# Mutating an antibody Fv against a Rhodobacterales RNA methyltransferase

A loop phenylalanine, flanked by methionines and arginines, stood out at the binding site on the target, an RNA methyltransferase from Rhodobacterales. Every structure and binding effect described here was predicted by computation, not measured.

Target: MAYDESHAALLRADLAALPGVTEQRMFGGLFFLQNGNMLAGASGRGGGMVRVGPDAMSAALRIEGASQVEMGRRRMKGFVSLDAEAMADDSRRRQLVSMARAFVATLPPKA

Starting Fv: VH: QVQLVQSGAEVKKPGASVKVSCKASGYNFDLDIIHWVRQAPGQGLEWMGYIADFLDETNYHQNFKDRVTMTRDTSISTAYMELSRLRSDDTAVYYCARGGPEGFFGVQLPPWGQGTTVTVSS VL: DIVMSQSPSSLSASVGDRVTITCKSSQSLSSEKYNREFVAWYQQKPGKSPKLLIYWGNKRASGVPDRFSGSGSGTDFTLTISSLQPEDFATYYCQQFDDYATFGQGTKLEIK

Modelled complex:
Amino acid sequence: MAYDESHAALLRADLAALPGVTEQRMFGGLFFLQNGNMLAGASGRGGGMVRVGPDAMSAALRIEGASQVEMGRRRMKGFVSLDAEAMADDSRRRQLVSMARAFVATLPPKA
Amino acid sequence: QVQLVQSGAEVKKPGASVKVSCKASGYNFDLDIIHWVRQAPGQGLEWMGYIADFLDETNYHQNFKDRVTMTRDTSISTAYMELSRLRSDDTAVYYCARGGPEGFFGVQLPPWGQGTTVTVSS
Amino acid sequence: DIVMSQSPSSLSASVGDRVTITCKSSQSLSSEKYNREFVAWYQQKPGKSPKLLIYWGNKRASGVPDRFSGSGSGTDFTLTISSLQPEDFATYYCQQFDDYATFGQGTKLEIK
Repeated sequence: MAYDESHAALLRADLAALPGVTEQRMFGGLFFLQNGNMLAGASGRGGGMVRVGPDAMSAALRIEGASQVEMGRRRMKGFVSLDAEAMADDSRRRQLVSMARAFVATLPPKA
Repeated sequence: QVQLVQSGAEVKKPGASVKVSCKASGYNFDLDIIHWVRQAPGQGLEWMGYIADFLDETNYHQNFKDRVTMTRDTSISTAYMELSRLRSDDTAVYYCARGGPEGFFGVQLPPWGQGTTVTVSS
Repeated sequence: DIVMSQSPSSLSASVGDRVTITCKSSQSLSSEKYNREFVAWYQQKPGKSPKLLIYWGNKRASGVPDRFSGSGSGTDFTLTISSLQPEDFATYYCQQFDDYATFGQGTKLEIK
């Protein structure tokens, strides 16, 4: 399963100045981690995912094209999926990425 | 073309621990969620839990949560399942299987490891 | 846990037969959001790991022959093999993936 490389390029550009960022392939997508903590990714489903954290969920879900990430019926608290339109929209994507950067910065580094 | 290759068979005494490894191999693989499932001789499949360390998710079935530890070493694309305080009824084939985090994608278990036979006898 | 009650426990059939295996869940596995069912079906041959056949209730996994089909909704699900082949004699399991994972007890399909 392949992710949209243009979406990955947009996220890479958004995160270019952030220290400690690594890339990892998962579930046919390309994900960006800061100090081992998942931050954002380009999904193999043609959109993306960001980890905004539980406190920012209400604000994140008001952005058009953003929805709650679910695993079966389990809601993955703090994770928001973006459809392809939201990923392509610089304003919507950058708002969500900014929330994710703020949240992930509060997490302890992983080894 | 991801394959999951598990460590070899183990024979253990009651009270010991066993640690089974599951290595993803292939050209460009994804390490997503690793489920562990066991099958006692002549019995059905029993789900033990999963590890999704990147999502801060590790969930064990209640029957195993006091004895099982699931870990990952992403630098070598390997997941581990350790079961402690073994009993004779832990004799089974232990499988790892790759799953996904959400939605349409990755909640089913398409690739499975070949299985690791663990025999617990006195 | 969501319970998956699978029937029959065993079944004898001949090459060419049509076979159905049923699975009943203790709660609905239907997703209104995705218009899909949180059910998968696996085939397992002796000494081998399970192989995914069907997911989302009715989607065939890559490389699975057309003779395998899944159907059902709500709490009642069926795996159908439309014309049995010699390689189809195996044990079959249903699995829910709505709330973690739970497997049915299995159906052993034997050659007559």

HC and LC mark the binder's heavy and light chains, each numbered sequentially rather than by an antibody scheme. In the starting model, HC Asp32, Ile33, Pro101 and Phe105 gathered around target Phe27, while acidic residues in CDR-H2 and CDR-L3 paired with the target's basic side chains.

## 1. HC Asp56→Glu and HC Pro101→Ile

HC Asp56 had formed salt bridges with target Arg51 and Lys110, and HC Pro101 had rested against target Phe27. The mutations were predicted to worsen binding, so the starting design stayed.

HC Glu56 only grazed Arg51, HC Ile101 still met Phe27, and the binder shifted. The lost salt bridges may have outweighed new contacts from HC Glu102 and Leu109, but neither mutation was tested alone.

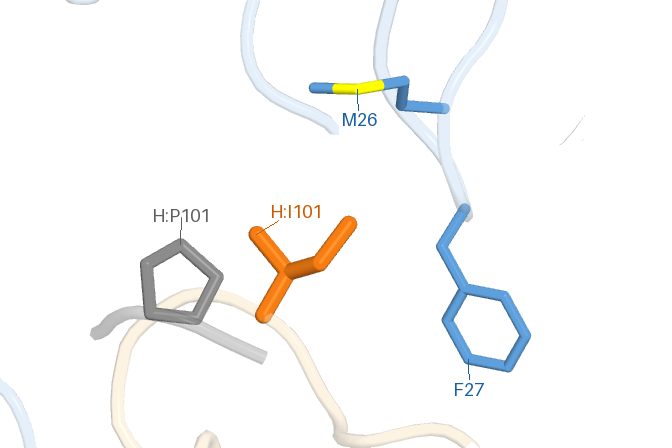
HC Pro101→Ile near target Met26 and Phe27, with the old binder overlaid on the new pose, the old side chain gray, the new one orange and target residues blue. In every panel, a dashed line is a polar contact in that particular model; the text counts only contacts that most of the models share.

## 2. HC Phe54→Val

In CDR-H2, HC Phe54 had leaned on target Met26 and Leu33. Prediction placed the valine candidate above the starting design, and it was carried forward.

HC Val54 kept Met26 and touched target Phe27 in place of Leu33. A smaller hydrophobic side chain may have fitted this nonpolar patch more comfortably.

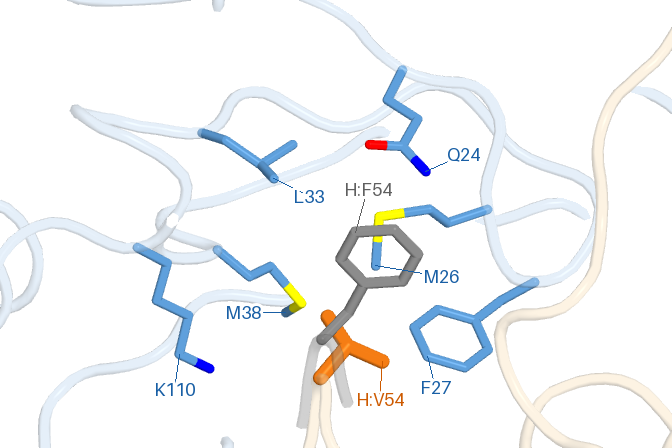
HC Phe54→Val among target Met26, Phe27, Leu33 and Met38.

## 3. HC Glu102→Asp

HC Glu102, in CDR-H3, had hydrogen-bonded to target Ser43 and Ser81, made a backbone hydrogen bond to Arg45, and touched Met49 and Val69. The binder with aspartate was a weaker predicted hit than the best design so far and was dropped.

HC Asp102 formed a salt bridge with Arg45, but the pose moved and HC Phe105 left target Phe27 and Met71. One methylene shorter, aspartate probably could not reach the serines.

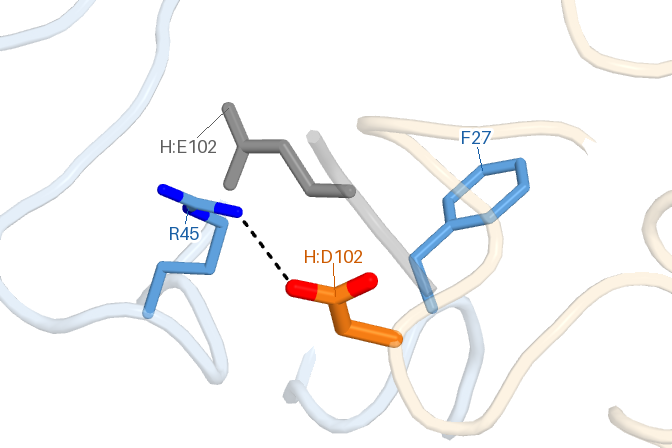
HC Glu102→Asp near target Phe27 and Arg45, with the old binder overlaid on the new pose.

## 4. HC Leu31→Phe and HC Glu102→Asp

HC Leu31, in CDR-H1, had made no lasting contact, whereas HC Glu102 had reached the target's two serines and their neighbors. With both mutations in place, the binder was expected to hold more loosely, and neither was kept.

HC Phe31 met target Gln24, Met26 and Leu33, but HC Asp102 found no stable partner and HC Asp32 stopped packing against target Phe27. The added ring apparently could not offset the shortened acid.

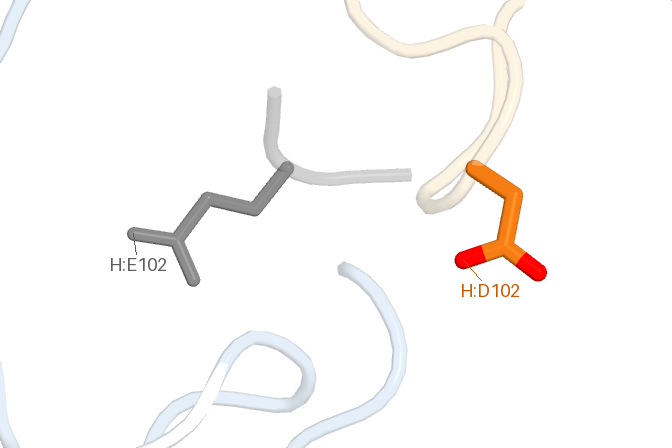
HC Glu102→Asp, with the old binder overlaid on the new pose and no target residue near enough to draw.

## 5. HC Pro101→Leu

HC Pro101, in CDR-H3, had touched target Met1 and Phe27. Leucine made predicted binding worse and was set aside.

HC Leu101 retained Phe27, but HC Val54 and Phe105 lost that residue, and HC Asp32 lost its hydrogen bond to the Phe27 backbone. Proline's rigidity may have helped organize the surrounding contacts.

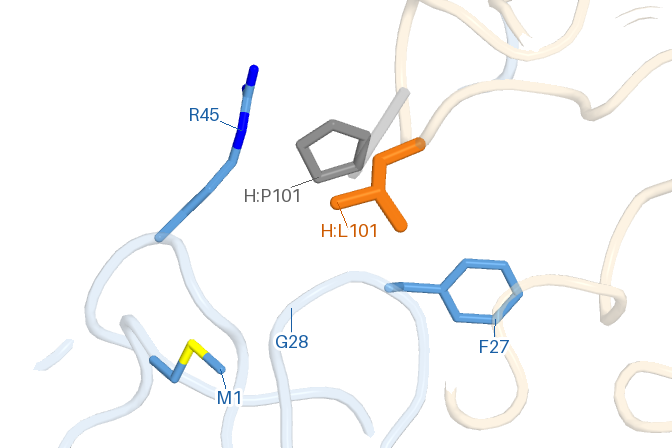
HC Pro101→Leu beside target Met1, Phe27, Gly28 and Arg45.

## 6. LC Asp98→Leu

LC Asp98, in CDR-L3, had held target Arg73 through a salt bridge, packing and hydrogen bonds to its backbone. The computation put leucine level with the best design so far, so aspartate stayed.

LC Leu98 preserved the backbone-to-backbone bond and lay against target Gly72 and Arg73, while LC Gln27 gained a hydrogen bond to Arg73. These contacts plausibly compensated for the missing charge pair.

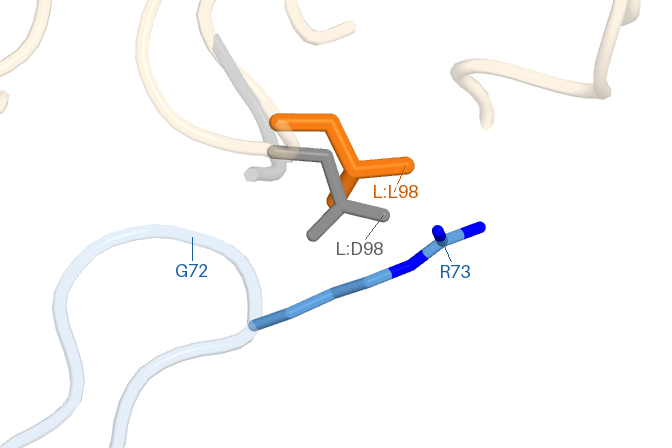
LC Asp98→Leu beside target Gly72 and Arg73.

## 7. HC Asp30→Arg and HC Glu57→Asp

HC Asp30 by now had no consistent partner, while HC Glu57 had paired with target Arg74 and touched Met76. The binder with both mutations was a stronger predicted hit and became the best design so far.

HC Arg30 settled against target Gln24, HC Asp57 kept both of glutamate's contacts, and LC Gln27 gained a hydrogen bond to target Arg73. The added contacts or a less flexible acid could have helped, but the mutations' contributions were not separated.

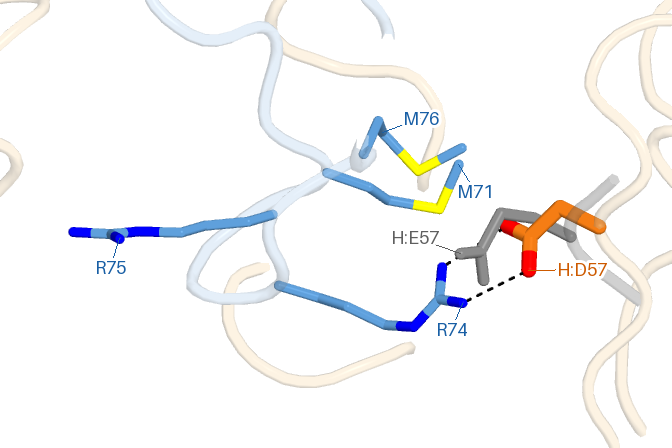
HC Glu57→Asp near target Met71, Arg74, Arg75 and Met76.

## 8. HC Leu31→Phe and LC Arg36→Glu

Neither HC Leu31 nor LC Arg36, in CDR-L1, had engaged the target consistently. Once both were mutated, the modelled binder held about as before, and the pair was not retained.

HC Phe31 again met target Gln24, Met26 and Leu33, and LC Glu36 formed a salt bridge with target Arg45. However, HC Arg30, Asp32 and Leu55 each lost a contact, so gains and losses may have cancelled.

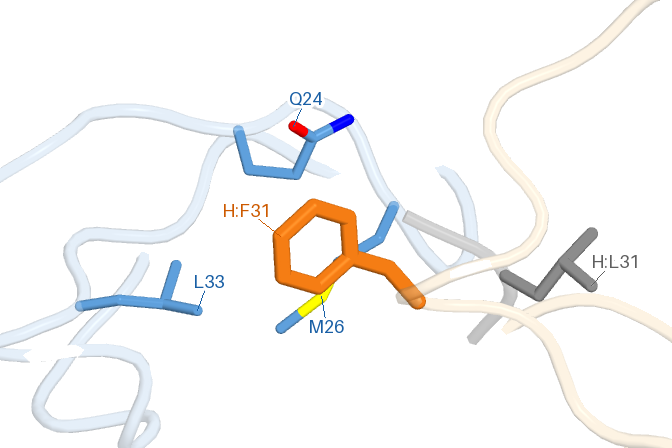
HC Leu31→Phe beside target Gln24, Met26 and Leu33.

## 9. HC Glu102→Asp

In the updated design, HC Glu102 had hydrogen-bonded to target Arg45 and Ser81 and touched Met49. Aspartate was predicted to bind worse here too and was discarded.

HC Asp102 merely brushed target Phe27 and Arg45, and HC Pro101 came away from target Met1 and Phe27. Since the charge was unchanged, length again seemed the likely cause.

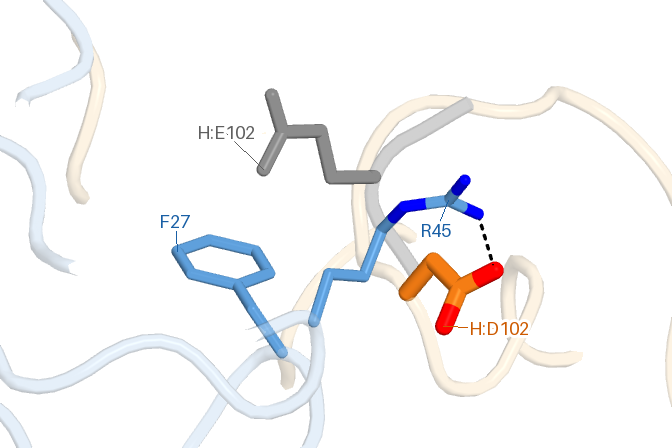
HC Glu102→Asp near target Phe27 and Arg45, with the old binder superimposed on the new pose.

## 10. HC Glu102→Ser and LC Gln27→Trp

HC Glu102 had engaged target Arg45, Met49 and Ser81, and LC Gln27 had hydrogen-bonded to target Arg73. Prediction ranked this candidate below the best design so far, which remained in place.

HC Ser102 only skimmed target Phe27, LC Trp27 traded the hydrogen bond for packing against Arg73, and HC Pro101 lost both its partners. Serine was probably too short, although tryptophan may have contributed.

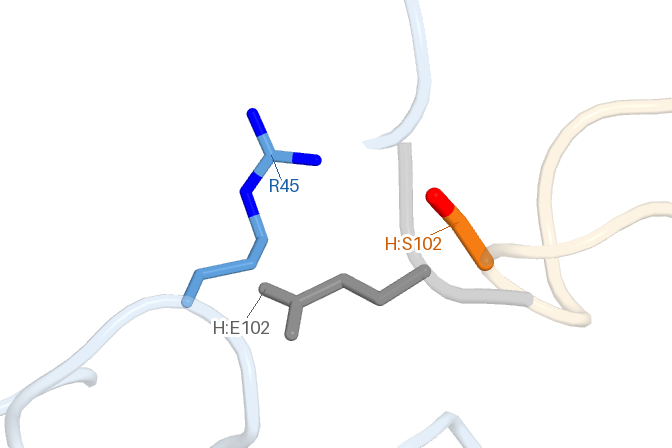
HC Glu102→Ser near target Arg45, with the old binder overlaid on the new pose.

## 11. HC Pro101→Leu

HC Pro101 still lay against target Met1 and Phe27 in the best design so far. The binder with leucine was a weaker computed hit, so proline stayed.

HC Leu101 touched target Phe31 instead. Despite gains elsewhere, HC Tyr50 lost target Met71, HC Phe104 lost Met1, and HC Asp32 again lost its hydrogen bond. Such scattered changes suggested that proline shaped the loop.

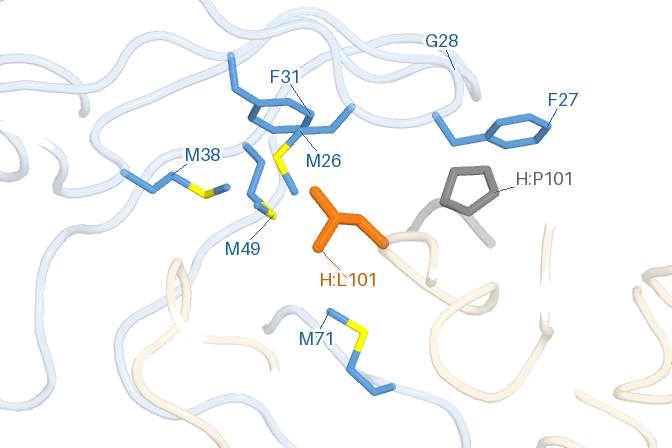
HC Pro101→Leu among target Phe27, Phe31, Met49 and Met71.

## 12. HC Glu102→Ala and HC Phe104→Met

HC Glu102 had contacted target Arg45, Met49 and Ser81, and HC Phe104 had rested on target Met1. With the two mutations introduced, the binder was expected to grip more loosely, and both were rejected.

HC Ala102 scarcely reached target Phe27, and HC Met104 had no regular partner. Removing glutamate's contacts likely hurt, though the lost aromatic ring could also have mattered.

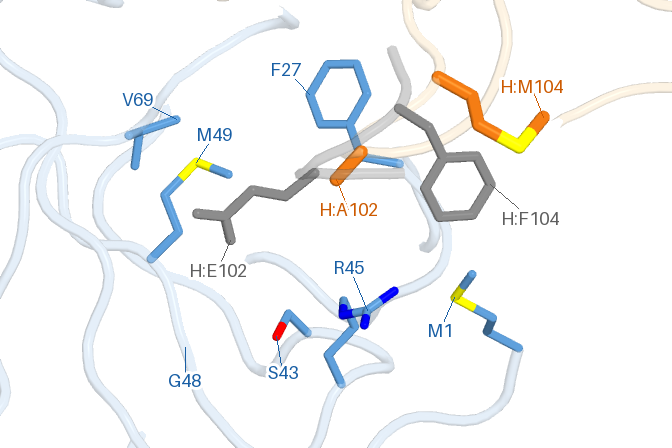
HC Glu102→Ala and HC Phe104→Met near target Met1, Phe27, Arg45 and Met49.

## 13. HC Asp32→Gln

HC Asp32, in CDR-H1, had touched target Met26 and Phe27 and hydrogen-bonded to the latter's backbone. Glutamine left predicted binding about the same and was not carried forward.

HC Gln32 made only glancing contact with target Arg25 and Met26. HC Glu102 lost target Ser81 but gained packing and a backbone-to-backbone bond with Phe27, which may have compensated.

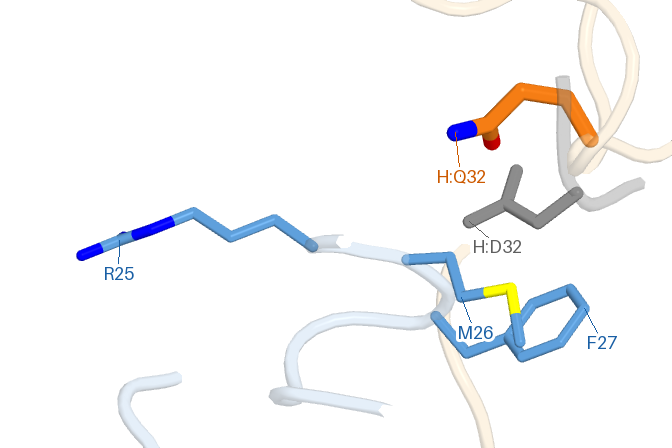
HC Asp32→Gln beside target Arg25, Met26 and Phe27.

## 14. HC Asp32→Leu

Leucine replaced the same HC Asp32 that had engaged target Met26 and Phe27. The computation placed this candidate below the best design so far, and aspartate remained.

HC Leu32 made no sustained contact. HC Glu102 rearranged much as with glutamine, but without the added packing on Phe27. The position may prefer a polar side chain, although the contacts only partly explained the difference.

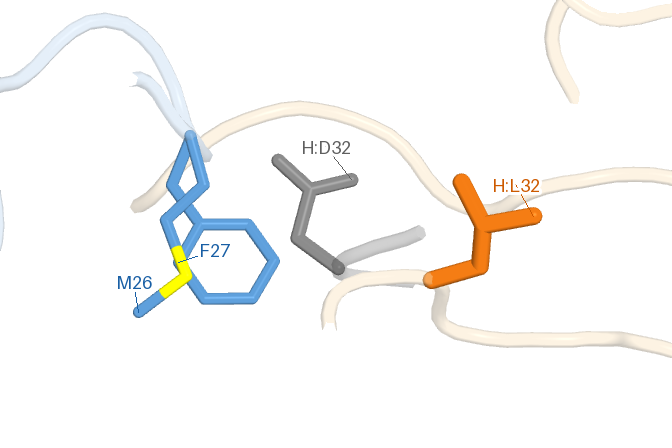
HC Asp32→Leu beside target Met26 and Phe27.

## The final design and what the target favored

Candidate 7 was best overall, carrying HC Asp30→Arg, HC Phe54→Val and HC Glu57→Asp. Its predicted binding was far better than the starting design's, with moderate confidence in the modelled interface.

Final Fv: VH: QVQLVQSGAEVKKPGASVKVSCKASGYNFRLDIIHWVRQAPGQGLEWMGYIADVLDDTNYHQNFKDRVTMTRDTSISTAYMELSRLRSDDTAVYYCARGGPEGFFGVQLPPWGQGTTVTVSS VL: DIVMSQSPSSLSASVGDRVTITCKSSQSLSSEKYNREFVAWYQQKPGKSPKLLIYWGNKRASGVPDRFSGSGSGTDFTLTISSLQPEDFATYYCQQFDDYATFGQGTKLEIK

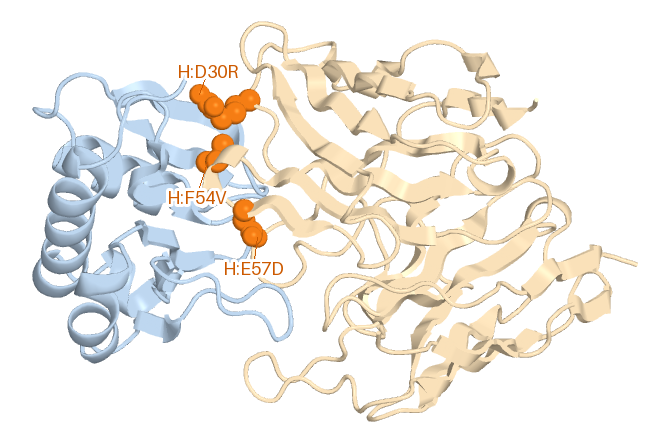
The final complex, with the target pale blue, the binder pale orange and side chains changed from the start as orange spheres.

The predictions favored a hydrophobic cluster around target Phe27, built from HC Ile33, Leu55, Pro101 and Phe105, with compact valine rather than phenylalanine nearby at HC 54. Acids complemented the target's basic residues: HC Asp56 paired with Arg51 and Lys110, and HC Asp57 with Arg74. HC Arg30 and Asp57 were supported only as a pair. In CDR-H3, the predictions preferred rigid proline at HC 101 and glutamate's full reach at HC 102.

Leucine was tolerated at LC 98, where the backbone bond to target Arg73 survived, and polar glutamine at HC 32. Phenylalanine at HC 31 added contacts without improving either candidate that carried it. The predictions argued against shortening HC Glu102, placing leucine at HC 101 or HC 32, and combining glutamate at HC 56 with isoleucine at HC 101.